User: What is the target, and where does the binder sit?

Advisor: The target is a coat protein from Cypionkella, possibly just one domain of it. The site is a largely nonpolar helical surface with neighboring loops and a short stretch of strand, and the 66-residue minibinder lays two helices across it. All structures and outcomes here are computed by a structure prediction model, not measured.

User: These are the sequences.

Target: MATYRHDWELGPVSPTVTALRAMAILQARPNDIFPFTVSGRGGVSSIRLGIIYDLIDTVGPFNNMGTGSDPVQVSVVTSLMFTFNTLAGHHRGAGQTISFECAEVGGNVQLSQYGTYVSTLAHPLTSLFNLGANAGASGAWALQAHNLRLALGIATVPVRFTVW

Starting binder: SDLEEILEEIERVIVLIKEEIEKVRRRKEDDDDDDEEDEEDEKLLKKFLKYFEKFYRILMKVEKNQ

Each candidate edits the parent, meaning the best binder so far. How does Leu44Tyr + Phe52Ala + Lys54Ile fare?

Advisor: It ranks worse. Ala52 loses the phenylalanine's packing against target Phe62 and Gly132, which may be the main cost. Tyr44 keeps target Met65, while Ile54 trades target Phe161 for Trp164.

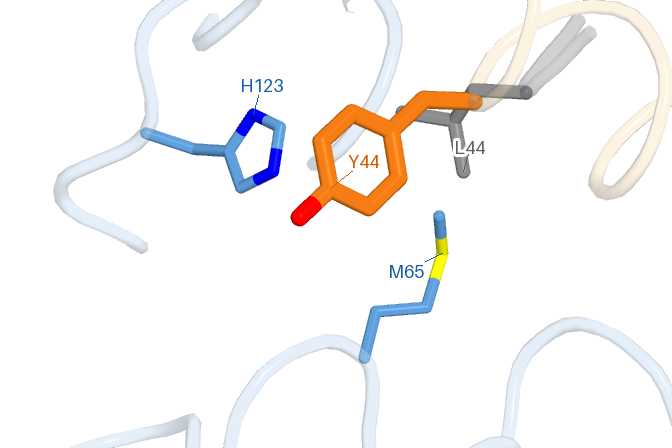
Leu44Tyr beside target Met65 and His123, with the old side chain gray, the new one orange and target residues blue. Dashes in these pictures mark polar contacts in a single prediction; the text goes by what most predictions agree on, which may be fewer bonds.

User: What about Leu45Ala + Lys47Met + Leu59Lys?

Advisor: This ranks far worse, and the binder has no reliable placement. In the parent, Leu45 rests on target Leu125, Leu59 rests on target Gly139, and Lys47 grazes target Pro61. Shrinking one leucine and charging the other plausibly undermines the nonpolar face.

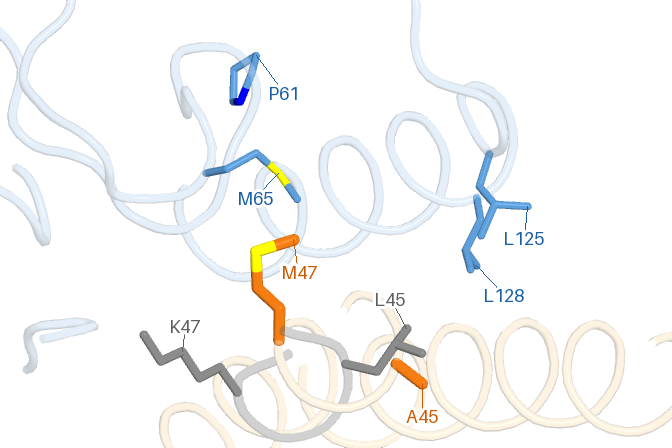
Lys47Met and Leu45Ala with target Pro61, Met65, Leu125 and Leu128.

User: And Ile17Thr + Ile58Arg + Asn65Ser?

Advisor: The ranking is about the same, so the parent stays. Arg58 keeps the isoleucine's partners, target Val159 and Phe161, and adds hydrogen bonds to the backbone of target Arg160 and Phe161. Thr17 loosens contact with target Leu128, perhaps offsetting that, and Ser65 stays on target Val157.

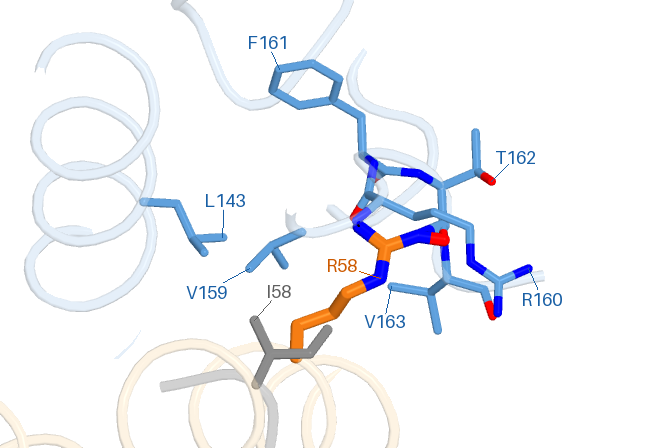
Ile58Arg with target Val159, Arg160, Phe161 and Val163.

User: How does Ile10Leu + Ile17Pro + Asn65Ser do?

Advisor: It ranks far worse, with no dependable pose. The replaced residues sit on target Ala135, Leu128 and Val157, respectively. Proline is the natural suspect because it breaks backbone hydrogen bonding within the first helix, though Leu10 may contribute.

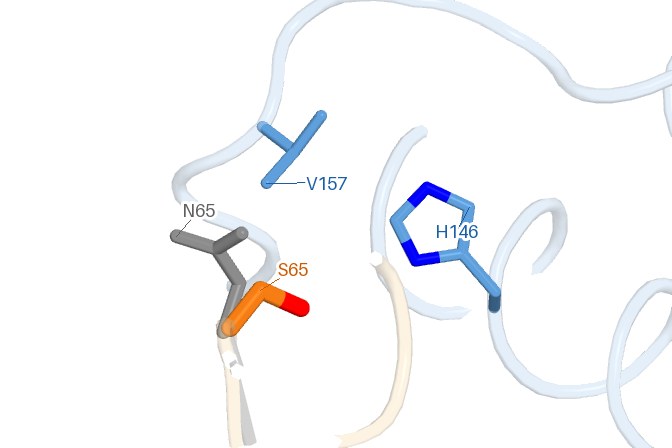
Asn65Ser near target His146 and Val157.

User: What happens with Glu20Gly + Leu44Met + Phe52Tyr?

Advisor: The candidate ranks worse. Gly20 gives up target Leu125, and glycine tends to destabilize helices. Met44 moves from target Met65 to His123 and Leu125. Tyr52 hydrogen-bonds to the backbone of target Gly132 but loses target Phe62.

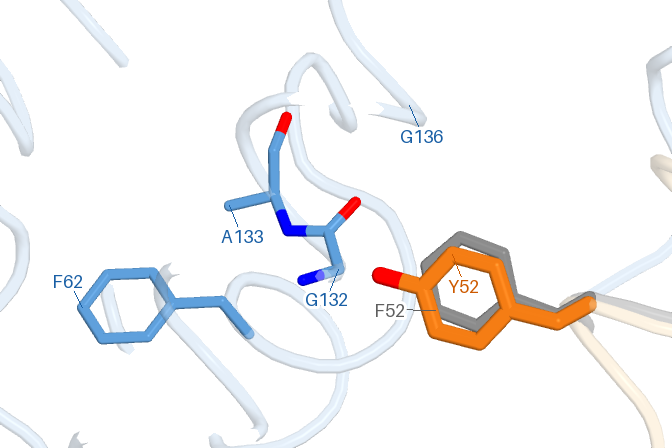
Phe52Tyr with target Phe62, Gly132 and Gly136.

User: And Leu3Val + Phe55Val + Asn65Glu?

Advisor: These edits rank worse. Phe55 covers target Gly136, Gly139 and Phe161, whereas Val55 holds none of them. Glycines leave a hollow on a helix, and valine is probably too short to fill it. Val3 settles on target Trp8 and Glu65 hydrogen-bonds to target Thr156 and Val157, evidently without compensating.

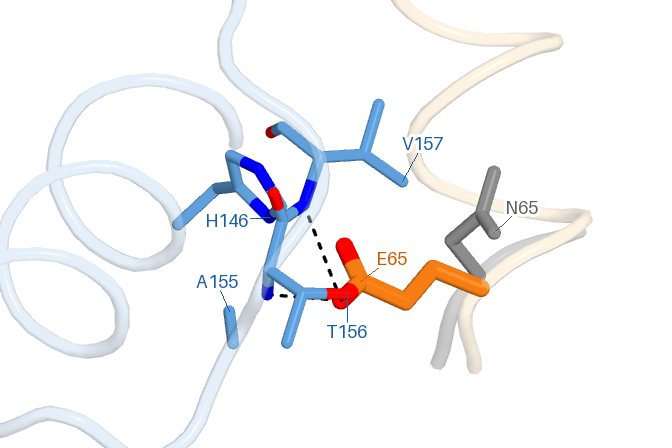
Asn65Glu beside target Ala155, Thr156 and Val157.

User: What does Asp2Met + Phe55Leu do?

Advisor: It ranks better and becomes the parent. Met2 extends the aspartate's contact with target Trp8 along the strand to His6 and Asp7. Leu55 keeps target Gly139 and Phe161 and trades Gly136 for Leu143. Both suit nonpolar surfaces, and either could account for the gain.

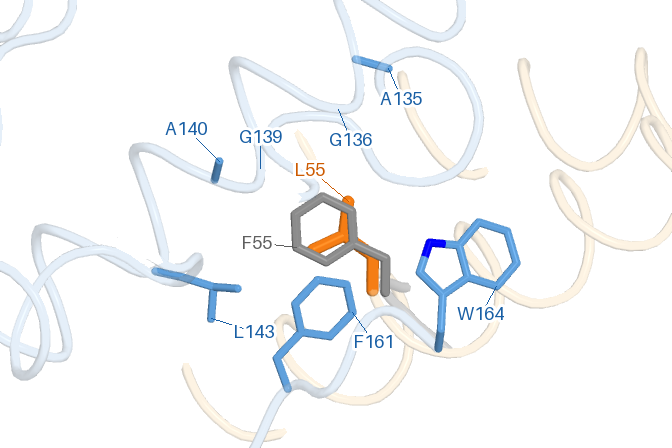
Phe55Leu among target Gly136, Gly139, Leu143 and Phe161.

User: How about Glu37Gln + Leu55Met + Lys61Arg?

Advisor: The rank is essentially unchanged, and the parent stands. Met55 lies over target Gly136 and Gly139 but releases Leu143 and Phe161, so its length may suffice to occupy the hollow. Arg61 leaves target Val159 and only brushes Val157, while Gln37 loses a faint contact with target Pro124.

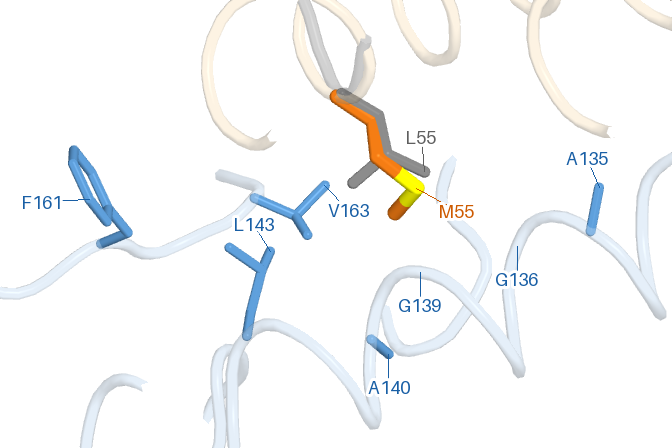
Leu55Met among target Gly136, Gly139, Leu143 and Phe161.

User: And Ile10Tyr + Lys47Phe?

Advisor: That pair ranks far worse. Tyr10 turns a light touch on target Ala135 into packing and a backbone hydrogen bond, and Phe47 shifts from target Pro61 to Val59 and Gly60. However, the first helix loses target His6, Gly132 and Leu128, suggesting that the bulky rings displace it.

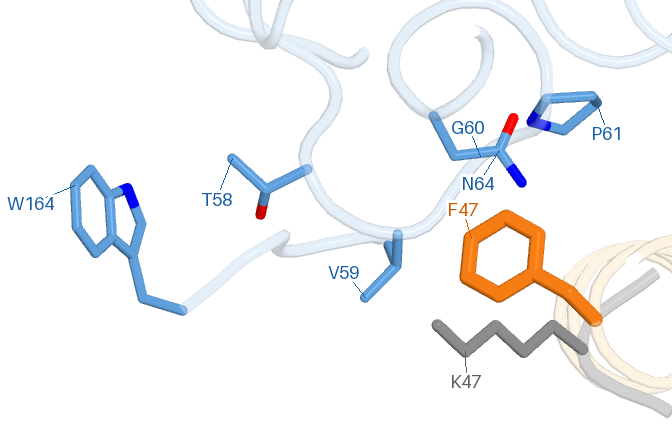
Lys47Phe beside target Val59, Gly60 and Pro61.

User: What comes of Ile17Ala + Ile58Val + Asn65Ser?

Advisor: It ranks better, and these edits carry forward. Ala17 largely withdraws from target Leu128, which binder Phe48 now reaches. Val58 retains target Leu143, Val159 and Phe161, and Ser65 retains target Val157. Smaller side chains may let the helices settle, but the contacts show no clear cause.

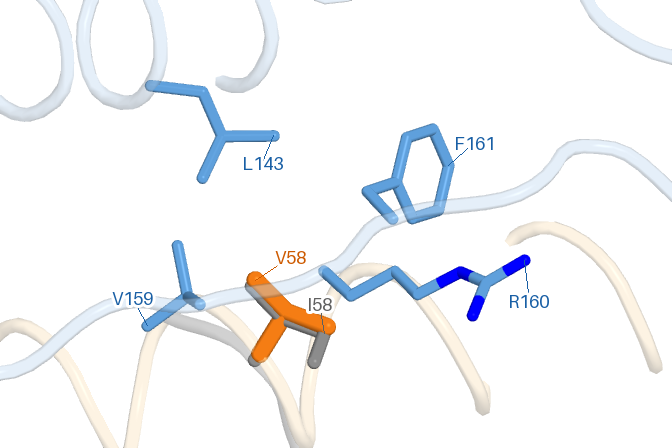
Ile58Val against target Leu143, Val159 and Phe161.

User: What about Leu7Ile + Phe48Met + Phe52His?

Advisor: This candidate ranks better and takes over as parent. Flexible Met48 keeps target Phe62, Leu128 and Phe129, exchanging Gly132 for Pro61. His52 leaves target Ala135 and Gly136 but hydrogen-bonds to the backbone of Gly132. Tyr52 makes that bond in a worse candidate, so the bond alone is no guarantee. Position 7 stays off the interface, while binder Asp41 gains a hydrogen bond to target His123.

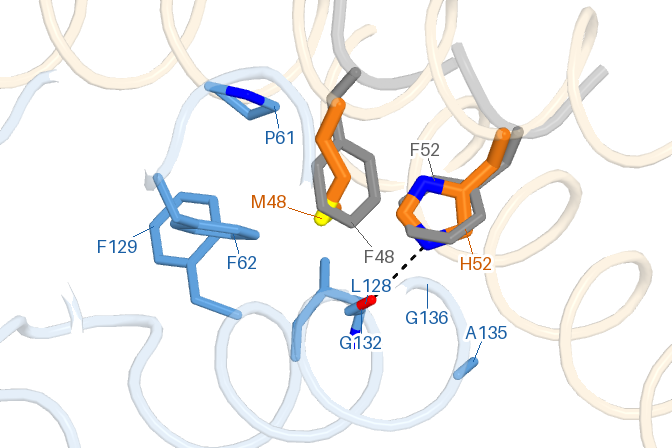
Phe48Met and Phe52His with target Pro61, Phe62, Leu128, Phe129 and Gly132.

User: And Ile6Leu + Leu45Gln + Ser65Asn?

Advisor: The result ranks far worse. Leu6 slides from target Trp8 toward Gly139, and binder Met2 and Leu3 lose target His6 and Trp8, respectively. Gln45 still meets target Leu125 and Phe129, but brings a polar amide to greasy partners. Either could hurt, whereas Asn65 simply keeps target Val157.

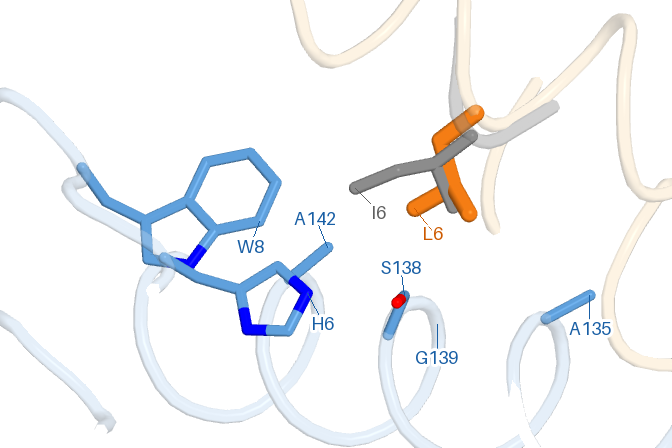
Ile6Leu near target Trp8, Ser138 and Gly139.

User: How does Lys47His + Gln66Met compare?

Advisor: It ranks about level, so neither edit is kept. His47 packs against target Pro61 and Trp164 just as the lysine does. Met66, at the binder's tip, gives up only a glancing contact with target Arg149.

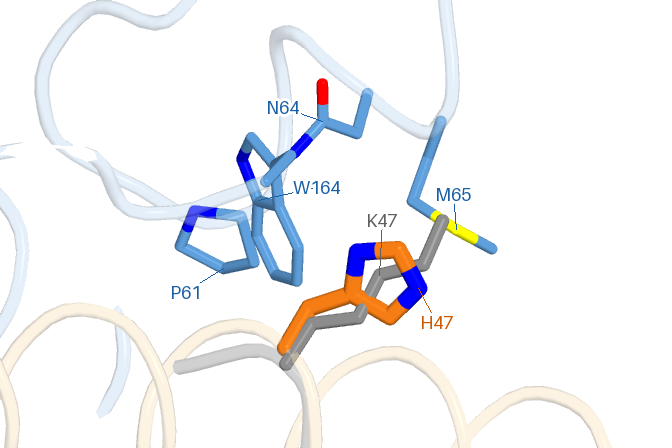
Lys47His with target Pro61 and Trp164.

User: What about Ala17Lys + Lys47Arg + Tyr51Glu?

Advisor: Together they rank far worse. Tyr51 spans target Thr58, Val59, Gly60, Phe161 and Val163. Glu51 still hydrogen-bonds to Thr58 and touches Val59 but loses the rest, probably a costly swap of ring for charge. Arg47 also abandons target Pro61 and Trp164 for Gly66, while Lys17 leans on target Leu128.

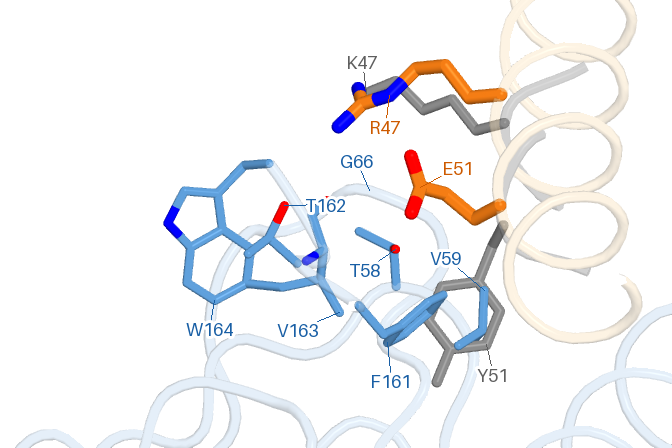
Tyr51Glu and Lys47Arg with target Thr58, Val59, Gly66, Phe161 and Trp164.

User: And Arg12Met + Val58Ile?

Advisor: The ranking hardly moves, and the parent remains. Met12 firms up a marginal contact with target Leu131. Ile58 meets target Leu143, Val159 and Phe161 as valine does, suggesting that either fits.

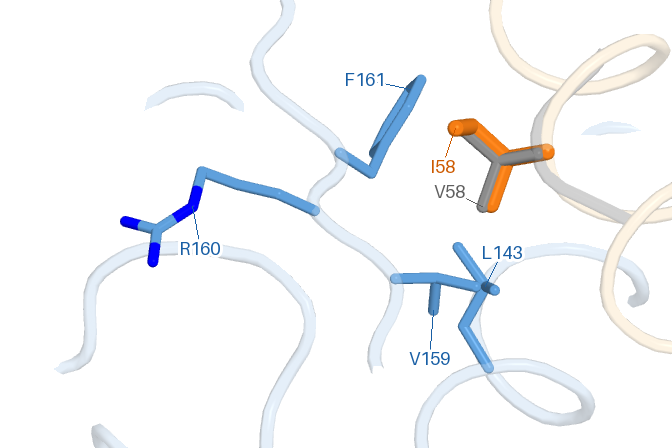
Val58Ile against target Leu143, Val159 and Phe161.

User: What does Glu9Tyr + Arg12His + Leu59Glu give?

Advisor: A far worse rank, with no trustworthy pose. In the parent, Glu9 and Arg12 only skim the target around Leu131, while Leu59 packs against target Gly139 and Leu143. As with Lys59, placing a charge on this nonpolar patch is a likely cause, though neither is tested alone.

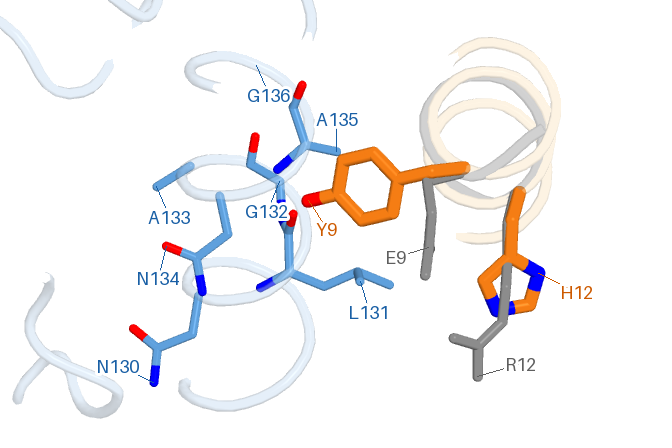
Glu9Tyr and Arg12His, laid onto the parent's pose, near target Leu131 and Ala135.

User: And Met2Trp + Val62Met?

Advisor: This one ranks worse. Trp2 loses target His6 and only grazes Asp7 and Trp8. Met62 keeps target His146 but moves from Val159 to Ala142 and Leu143. Binder Leu3 and Leu59 also lose target Trp8 and Gly139, respectively, so the larger side chains may fit poorly.

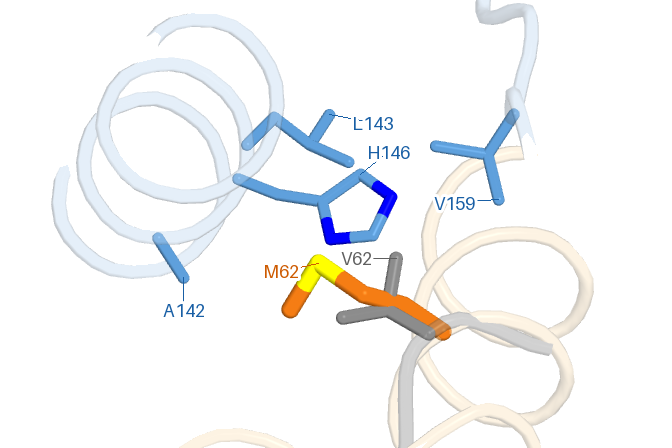
Val62Met with target Ala142, Leu143, His146 and Val159.

User: Which design is best overall?

Advisor: The one carrying Asp2Met + Leu7Ile + Ile17Ala + Phe48Met + Phe52His + Phe55Leu + Ile58Val + Asn65Ser. It ranks far better than the start, and its predicted interface is confident.

Final binder: SMLEEIIEEIERVIVLAKEEIEKVRRRKEDDDDDDEEDEEDEKLLKKMLKYHEKLYRVLMKVEKSQ

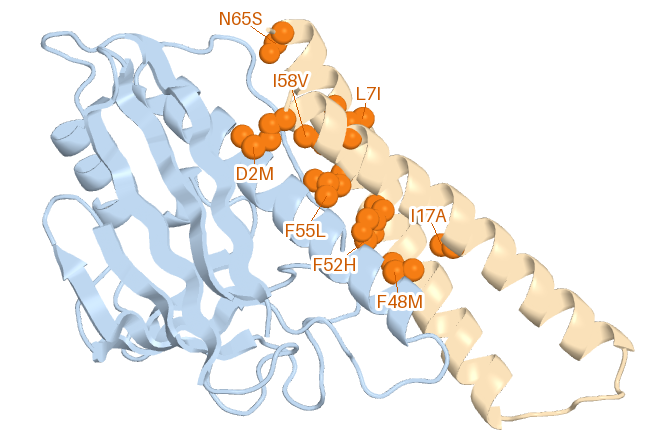
The final complex, with the target pale blue, the binder pale orange and side chains that differ from the start as orange spheres.

User: What does this target want from a binder?

Advisor: The predictions favor a mostly nonpolar face of medium-sized side chains, though grouped edits leave individual credit uncertain. On the first helix, Met2, Leu3 and Ile6 gather around target Trp8, while Ile10, Val13 and Leu16 follow the target helix from Ala135 to Leu128, with a small residue at binder position 17.

On the second helix, they favor Leu45 and Met48 against target Phe129, the Tyr51 ring between the target loops around Val59 and Phe161, and His52 at target Gly132. Binder position 55 takes leucine or methionine over target Gly139, position 58 valine or isoleucine, and position 59 leucine beside target Leu143. Compact Val62 suits target His146 and Val159.

The predictions disfavor candidates with charge at binder positions 51 or 59, alanine or glutamine at 45, too short a side chain at 52 or 55, large rings at 2 or 10, or proline or glycine within the first helix. Extra hydrogen bonds do not reliably make up for lost nonpolar packing.